The target is a putative Hsp20/alpha crystallin family protein from Angomonas, annotated with the HSP20-like domain found in ArsA. Its site consists of an exposed beta-strand edge, neighbouring loops and the N-terminal segment.

Target sequence: MFDFFMDRGGNFPAMDLLESADSYKLFADMPQVKKEDIKINTEEGNLLCISGKRISNYSNEDQHDIVFNERLFGSFKKCLRLREPINVDGVSAQFQDNVLSVTIPKVQSTKSKSFIDIN

Starting minibinder, 81 residues: MRLRRLRNVASVTQEIEIERIEIEKGGKKKDVYAQLVTVRYYDKNGNLLEEERYYYANGEFIPLDDLDEDEARRRLRRRLQ

Computed backbone of the complex, before any changes:
Amino acid sequence: MFDFFMDRGGNFPAMDLLESADSYKLFADMPQVKKEDIKINTEEGNLLCISGKRISNYSNEDQHDIVFNERLFGSFKKCLRLREPINVDGVSAQFQDNVLSVTIPKVQSTKSKSFIDIN
Amino acid sequence: MRLRRLRNVASVTQEIEIERIEIEKGGKKKDVYAQLVTVRYYDKNGNLLEEERYYYANGEFIPLDDLDEDEARRRLRRRLQ
């Protein structure tokens, strides 16, 4: 059984994706991530990507040995291949209390790449 | 060793393909969303340290280690039924 990889830092950020007839909604938990480091973009193939950097709140200068560490820090990129075309111009995002919330309207066609502002 | 590779991880990428699979539970057919996930771990120089692929749905997951996708999907379906 391969359970440890599912629960380790490799599954970061943890996400919920919701779907309705006219939109998707995405929620992602991002502790230790600065808003200015979060990037949301689209790629070919109806791919929605969220990337950023998770920053450790300790360093080698902390004067403590690491007994164990289960949080994975560094750069991350998580891409979802959505089933239906999205209206990239209508995508909106908010980052509050370490949660990224993204609303993604559907349409008949998609654009290739764009950057989404995070409020 | 896999644990040593994880110690050197500087970045992680994940690609998730969402699939609908049909299962039968309690004599009824229904659709369940499943995820085919590819996870890649890289060091600070961009070298691939580890790659992991699995199917996941409703709390069940099947790693693709030595399985092809069809076998993994069949095992996932059995666990959900």

At the start, the binder's first strand pairs with that edge: binder A10, V12, Q14 and I16 make backbone hydrogen bonds along target S75, K77, C79 and R81. Farther across the sheet, the binder's third and fourth strands meet target D3, F5 and M6.

All structures and outcomes here are computed, with each effect judged by scoring a predicted interface and none measured in a lab. Each mutant is made from, and compared with, the best design so far, called the reference.

## Mutant 1

Q: What does S11A+E17R+I18L do to the binder's first strand?

A: It scores below the starting design. Binder A11 still rests on target S75, and L18 only grazes the target, as isoleucine does. Binder R17 now lies against target R81, so repulsion between positive charges is a plausible cost, though that mutation is not tested alone.

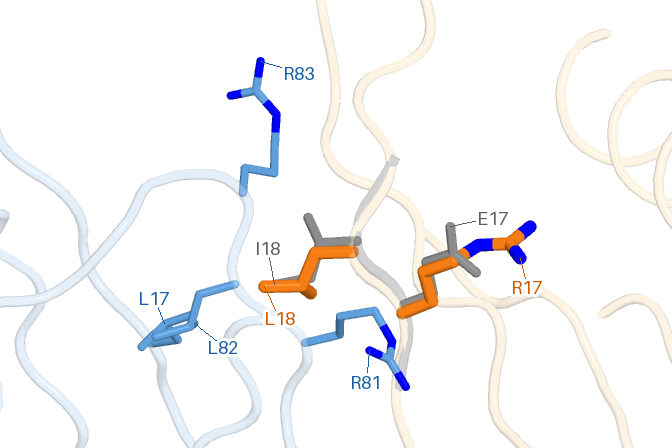
I18L and E17R near target L17, R81, L82 and R83, with old side chains gray, new ones orange and target residues blue. The close-ups each come from a single predicted structure, whose polar contacts are dashed; a bond that most other predictions lack is treated as absent in the text.

## Mutant 2

Q: How does R2S+Y33R+E52R, spread over a loop and the second and third strands, compare?

A: It is about level with the reference and is not kept. Binder R33 gains a salt bridge to target E19, but position 52 loses its packing on target F5, and binder V12 leaves target L72. Gains and losses may cancel. Binder position 2 has no lasting contact either way.

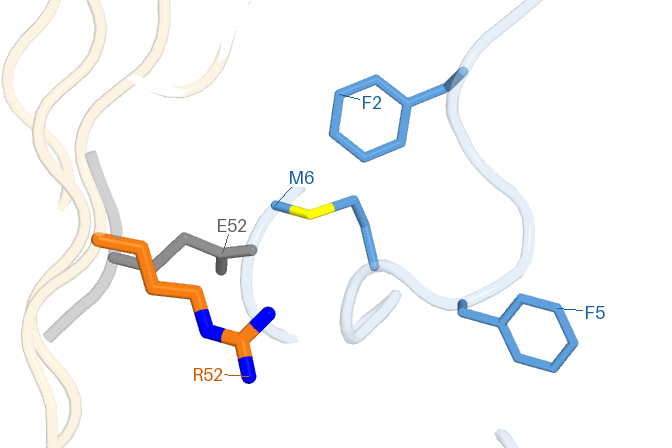
E52R beside target F2, F5 and M6.

## Mutant 3

Q: What follows from S11N+V12Q+R20E, all in the first strand?

A: The modelled interface deteriorates sharply. In the reference, these binder residues touch target S75, L72 and R83, respectively; the mutant cannot be placed reliably at all. Losing a strand-favoring valine within the paired stretch may matter, but the blame cannot be assigned to one mutation.

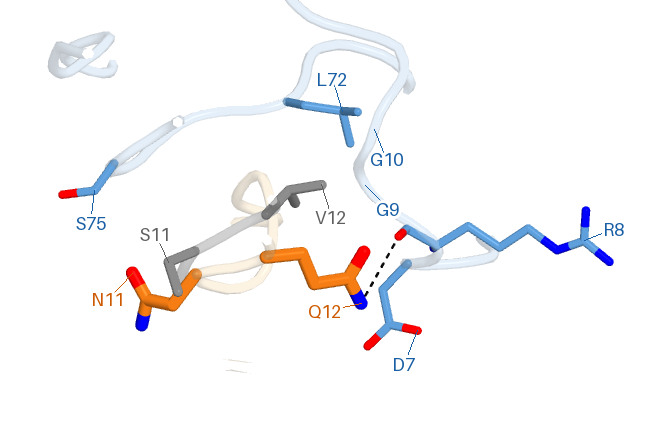
V12Q and S11N with target residues D7 to G10, L72 and S75.

## Mutant 4

Q: Where does L6V+V9Q+I18V, in the first helix, a loop and the first strand, stand?

A: Far below the reference, again without a trustworthy binding geometry. Binder L6 and I18 originally only brush the target, whereas V9 sits against target L72. A polar glutamine may spoil that hydrophobic contact, although the other mutations could contribute.

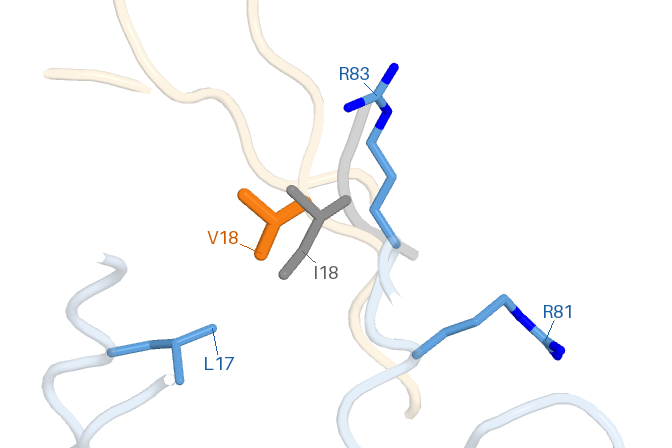
I18V near target L17, R81 and R83.

## Mutant 5

Q: What happens with T13E alone, midway along the first strand?

A: The modelled interface improves, and this mutant becomes the reference. Glutamate touches target K77 less than threonine does, but binder I18 gains a backbone hydrogen bond to target R81, extending the strand pairing. Attraction to the lysine may help at a distance, though no salt bridge appears.

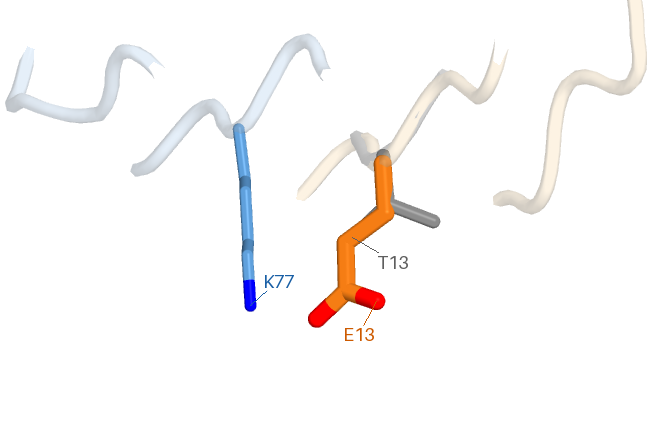
T13E beside target K77.

## Mutant 6

Q: Does adding a hydroxyl in the fourth strand, F61Y, make a difference?

A: The score hardly moves, so the reference stays. Binder F61 lies against target M6, while tyrosine only skims target R8. That methionine contact appears dispensable here.

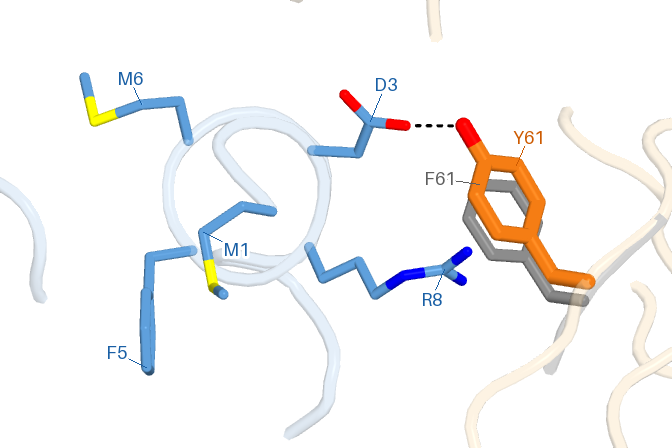
F61Y with target M1, D3, F5, M6 and R8.

## Mutant 7

Q: What about E17I, which removes a first-strand charge?

A: It roughly ties with the reference and is set aside. Both side chains lean on target R81, and binder M1 picks up a contact with target F5. A negative charge does not seem essential at this position.

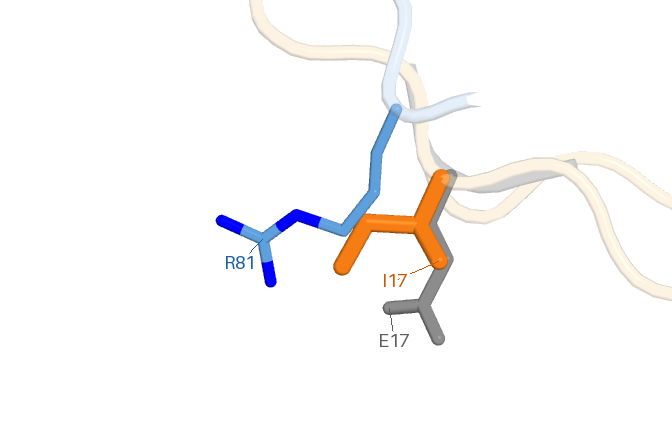
E17I beside target R81.

## Mutant 8

Q: Does removing a hydroxyl in the third strand, Y54F, make a difference?

A: This mutant is superior by the score, and Y54F joins T13E in the reference. Binder Y54 has no persistent contact in the preceding reference, whereas F54 settles against target F5. The less polar ring probably suits this hydrophobic neighbour, with no hydroxyl to strip of water. The gain comes despite binder Y41 leaving target G10.

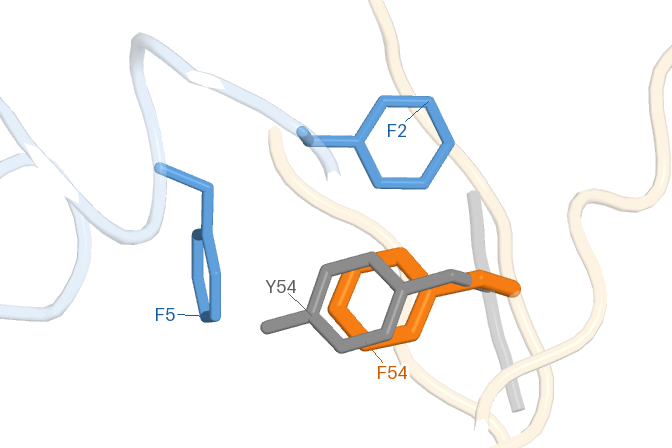
Y54F near target F2 and F5.

## Mutant 9

Q: How does Q14T, a shorter polar residue in the first strand, fare?

A: It scores about the same, and glutamine stays. Binder Q14 hydrogen-bonds to the backbone of target G10 and F12 and touches target F5. Threonine gives these up, and binder I16 loses target K78, yet position 14 keeps its strand pairing and its own contact with that lysine. Glutamine's long reach appears optional.

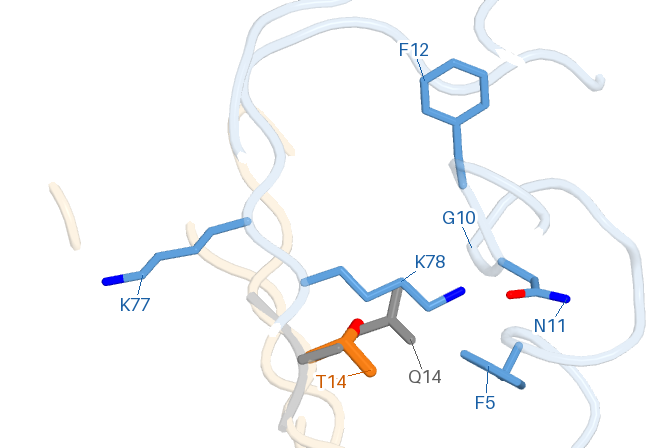
Q14T among target F5, G10, F12, K77 and K78.

## Mutant 10

Q: And Q14V, a nonpolar residue at the same position?

A: It is inferior by the score. Valine keeps the strand pairing and the packing against target F5 and K78. Like threonine, it loses the bonds to target G10 and F12, and binder I16 again leaves target K78. The contacts do not explain why valine does worse; since the two are similar in shape, polarity may be what matters near this target loop.

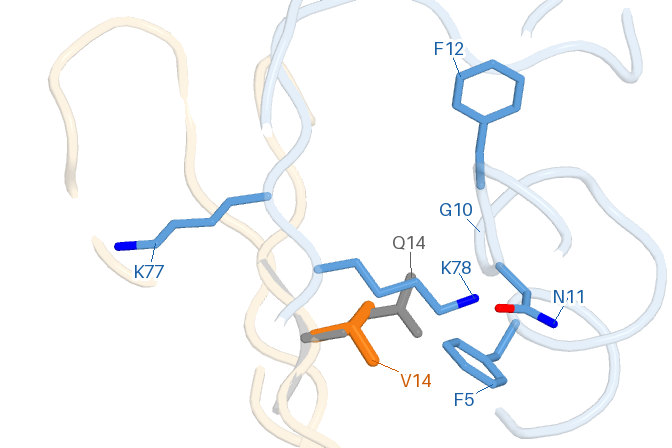
Q14V among target F5, G10, F12, K77 and K78.

## Mutant 11

Q: What comes of E17D+F61Y+I62V, in the first and fourth strands?

A: It scores above the reference, and all three mutations are carried forward. Binder D17 adds a salt bridge to target R81 that the longer glutamate lacks. Binder Y61 keeps the contact with target F2 but releases target M1, which binder E52 now touches; position 62 stays off the interface. The salt bridge is a tempting explanation, since F61Y alone is neutral in an earlier background, but E17D is never isolated.

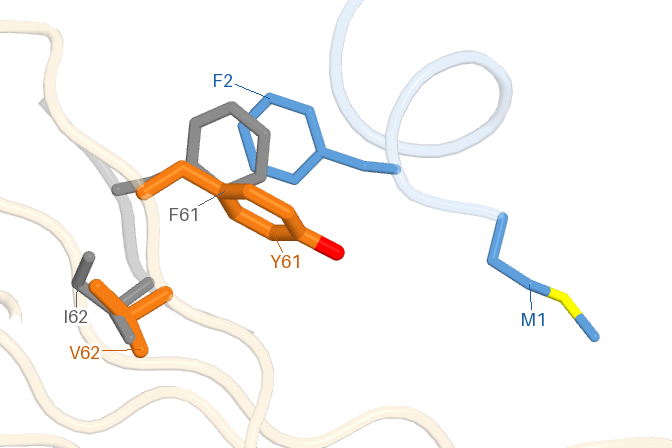
F61Y and I62V with target M1 and F2.

## Mutant 12

Q: How do the larger first-strand side chains of S11Q+E15F+I18Y compare?

A: The score is essentially unchanged, and none is kept. Binder Q11 still meets target S75, while F15 trades the salt bridge with target R81 for packing on target C79. Binder Y18 spreads over target L17, L82 and R83 but loses the backbone bond to R81. Binder R20 and Y33 also lose contacts, so added packing may merely offset what is given up.

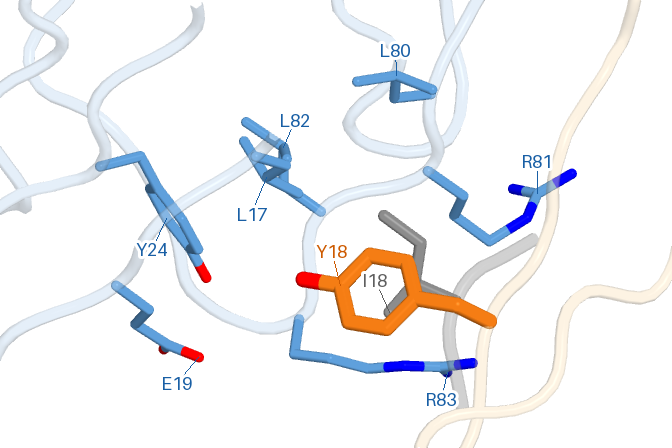
I18Y with target L17, E19, R81, L82 and R83.

## Mutant 13

Q: What does neutralizing a third-strand acid, E52Q, do?

A: Little by the score, so the reference holds. Binder position 52 moves from target M1 to a faint touch on target D3 and F5. Binder Y56 gains target M6, while binder F54 and Y61 part from target F2. The target's N-terminus seems to allow several comparable arrangements.

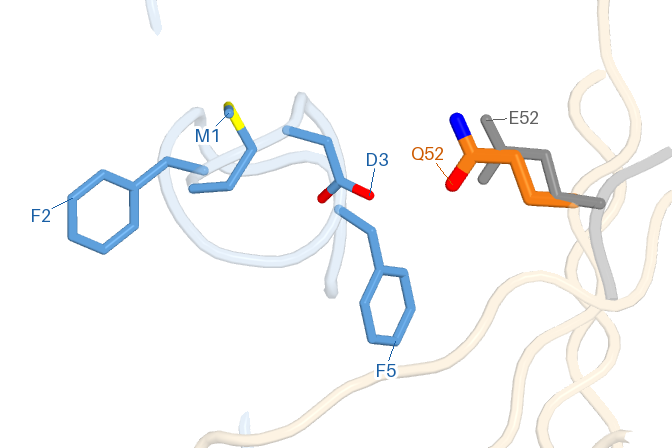
E52Q near target M1, F2, D3 and F5.

## Mutant 14

Q: What if E13T+F54Y+Y61F restores three starting residues?

A: The modelled interface deteriorates. The binder shifts, and its residues 54 and 61 lie against target R8 instead of the N-terminal phenylalanines. Binder L6 loses target F4, and binder Q14 and V39 lose target F5. Renewed contacts of binder T13, V12 and Y41 with target K77, L72 and G10 evidently do not compensate. This agrees with the separate gains from T13E and Y54F, without showing each reversal's share.

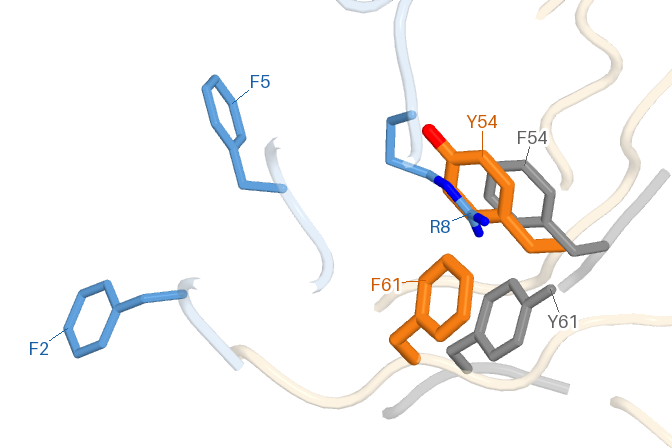
F54Y and Y61F with target F2, F5 and R8.

## Mutant 15

Q: What is the effect of E13G, which removes a first-strand side chain?

A: The mutant is greatly inferior by the score. Neither residue does more than graze target K77, yet binder I18 loses its backbone bond to target R81 and binder F54 loses target F2. Glycine is flexible and a poor strand former, so it may loosen the pairing strand as well as removing a helpful charge.

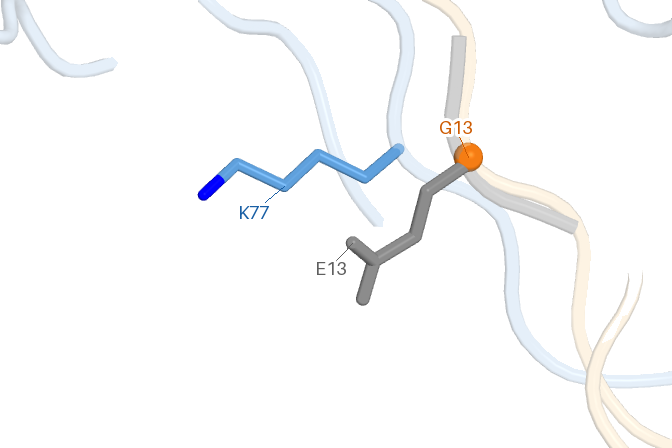
E13G beside target K77.

## Mutant 16

Q: Where does E15Y+I16R+E50K, making the first and third strands more positive, land?

A: About even with the reference, which stays. Binder Y15 exchanges the salt bridge to target R81 for packing on target L47 and C79. Binder R16 keeps the strand pairing and target L80, and hydrogen-bonds to target N11, but brings its charge close to target K78. Binder position 50 switches from target M1 to F4, while binder Q14 and E52 lose N-terminal contacts. These changes may balance.

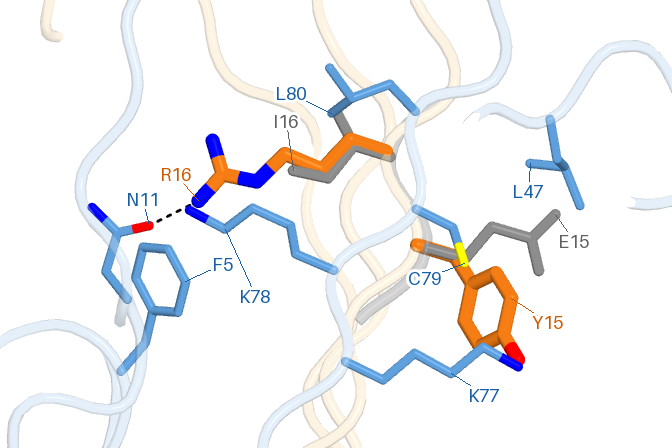
I16R and E15Y with target N11, L47, K78, C79 and L80.

## Mutant 17

Q: How does V12L+R20E+E50Y, in the same two strands, fare?

A: It scores on a par with the reference and is not adopted. Binder L12 keeps its backbone bonds and reaches target F12 and L72, while binder E20 turns a like-charge pairing with target R83 into a salt bridge. Binder Y33 and Y41 gain contacts too, but positions 50 and 52 lose target M1, possibly offsetting the gains. R20E is tolerated here, hinting that it does not by itself explain mutant 3.

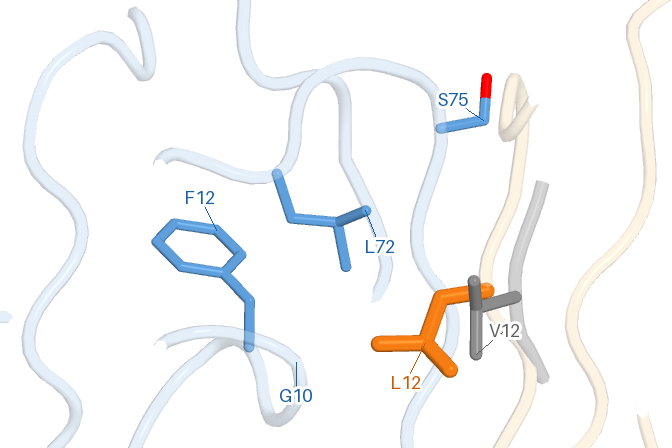
V12L with target G10, F12, L72 and S75.

## The final design

The best design is mutant 11, carrying T13E+E17D+Y54F+F61Y+I62V. It scores far above the start, and its interface is predicted with confidence.

Final sequence: MRLRRLRNVASVEQEIDIERIEIEKGGKKKDVYAQLVTVRYYDKNGNLLEEERFYYANGEYVPLDDLDEDEARRRLRRRLQ

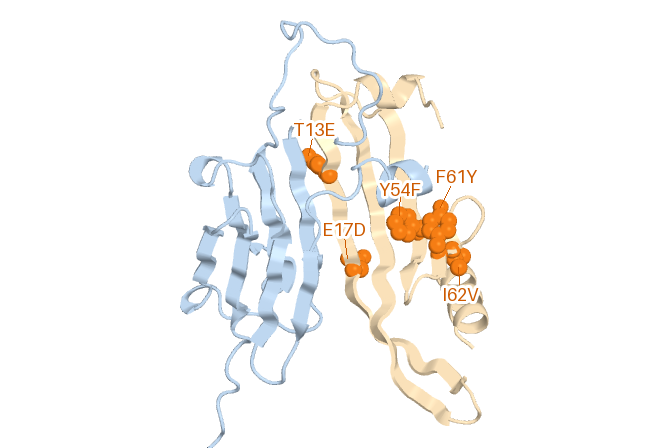
The whole final complex, with the target pale blue, the binder pale orange and side chains that differ from the start as orange spheres.

The predictions favor a binder strand whose positions 10, 12, 14, 16 and 18 pair with the backbone of target S75 to R81. Along this lysine- and arginine-rich edge, they prefer glutamate at binder 13 and a polar residue, glutamine or threonine, at 14. Binder E15 and D17 form salt bridges with target R81, although designs with uncharged residues at either position can hold level.

They also favor a hydrophobic sheet face for target F2, F4 and F5. Phenylalanine at binder 54 has the most direct support, accompanied by binder V37, V39, Y41, Y56 and Y61, with L6 contributing from the helix.

The predictions argue against glycine at binder 13, valine at 14 and tyrosine at 54. Less certainly, because these appear only in combinations, they also disfavor arginine at 17 and glutamine in place of the hydrophobic residues at 9 and 12.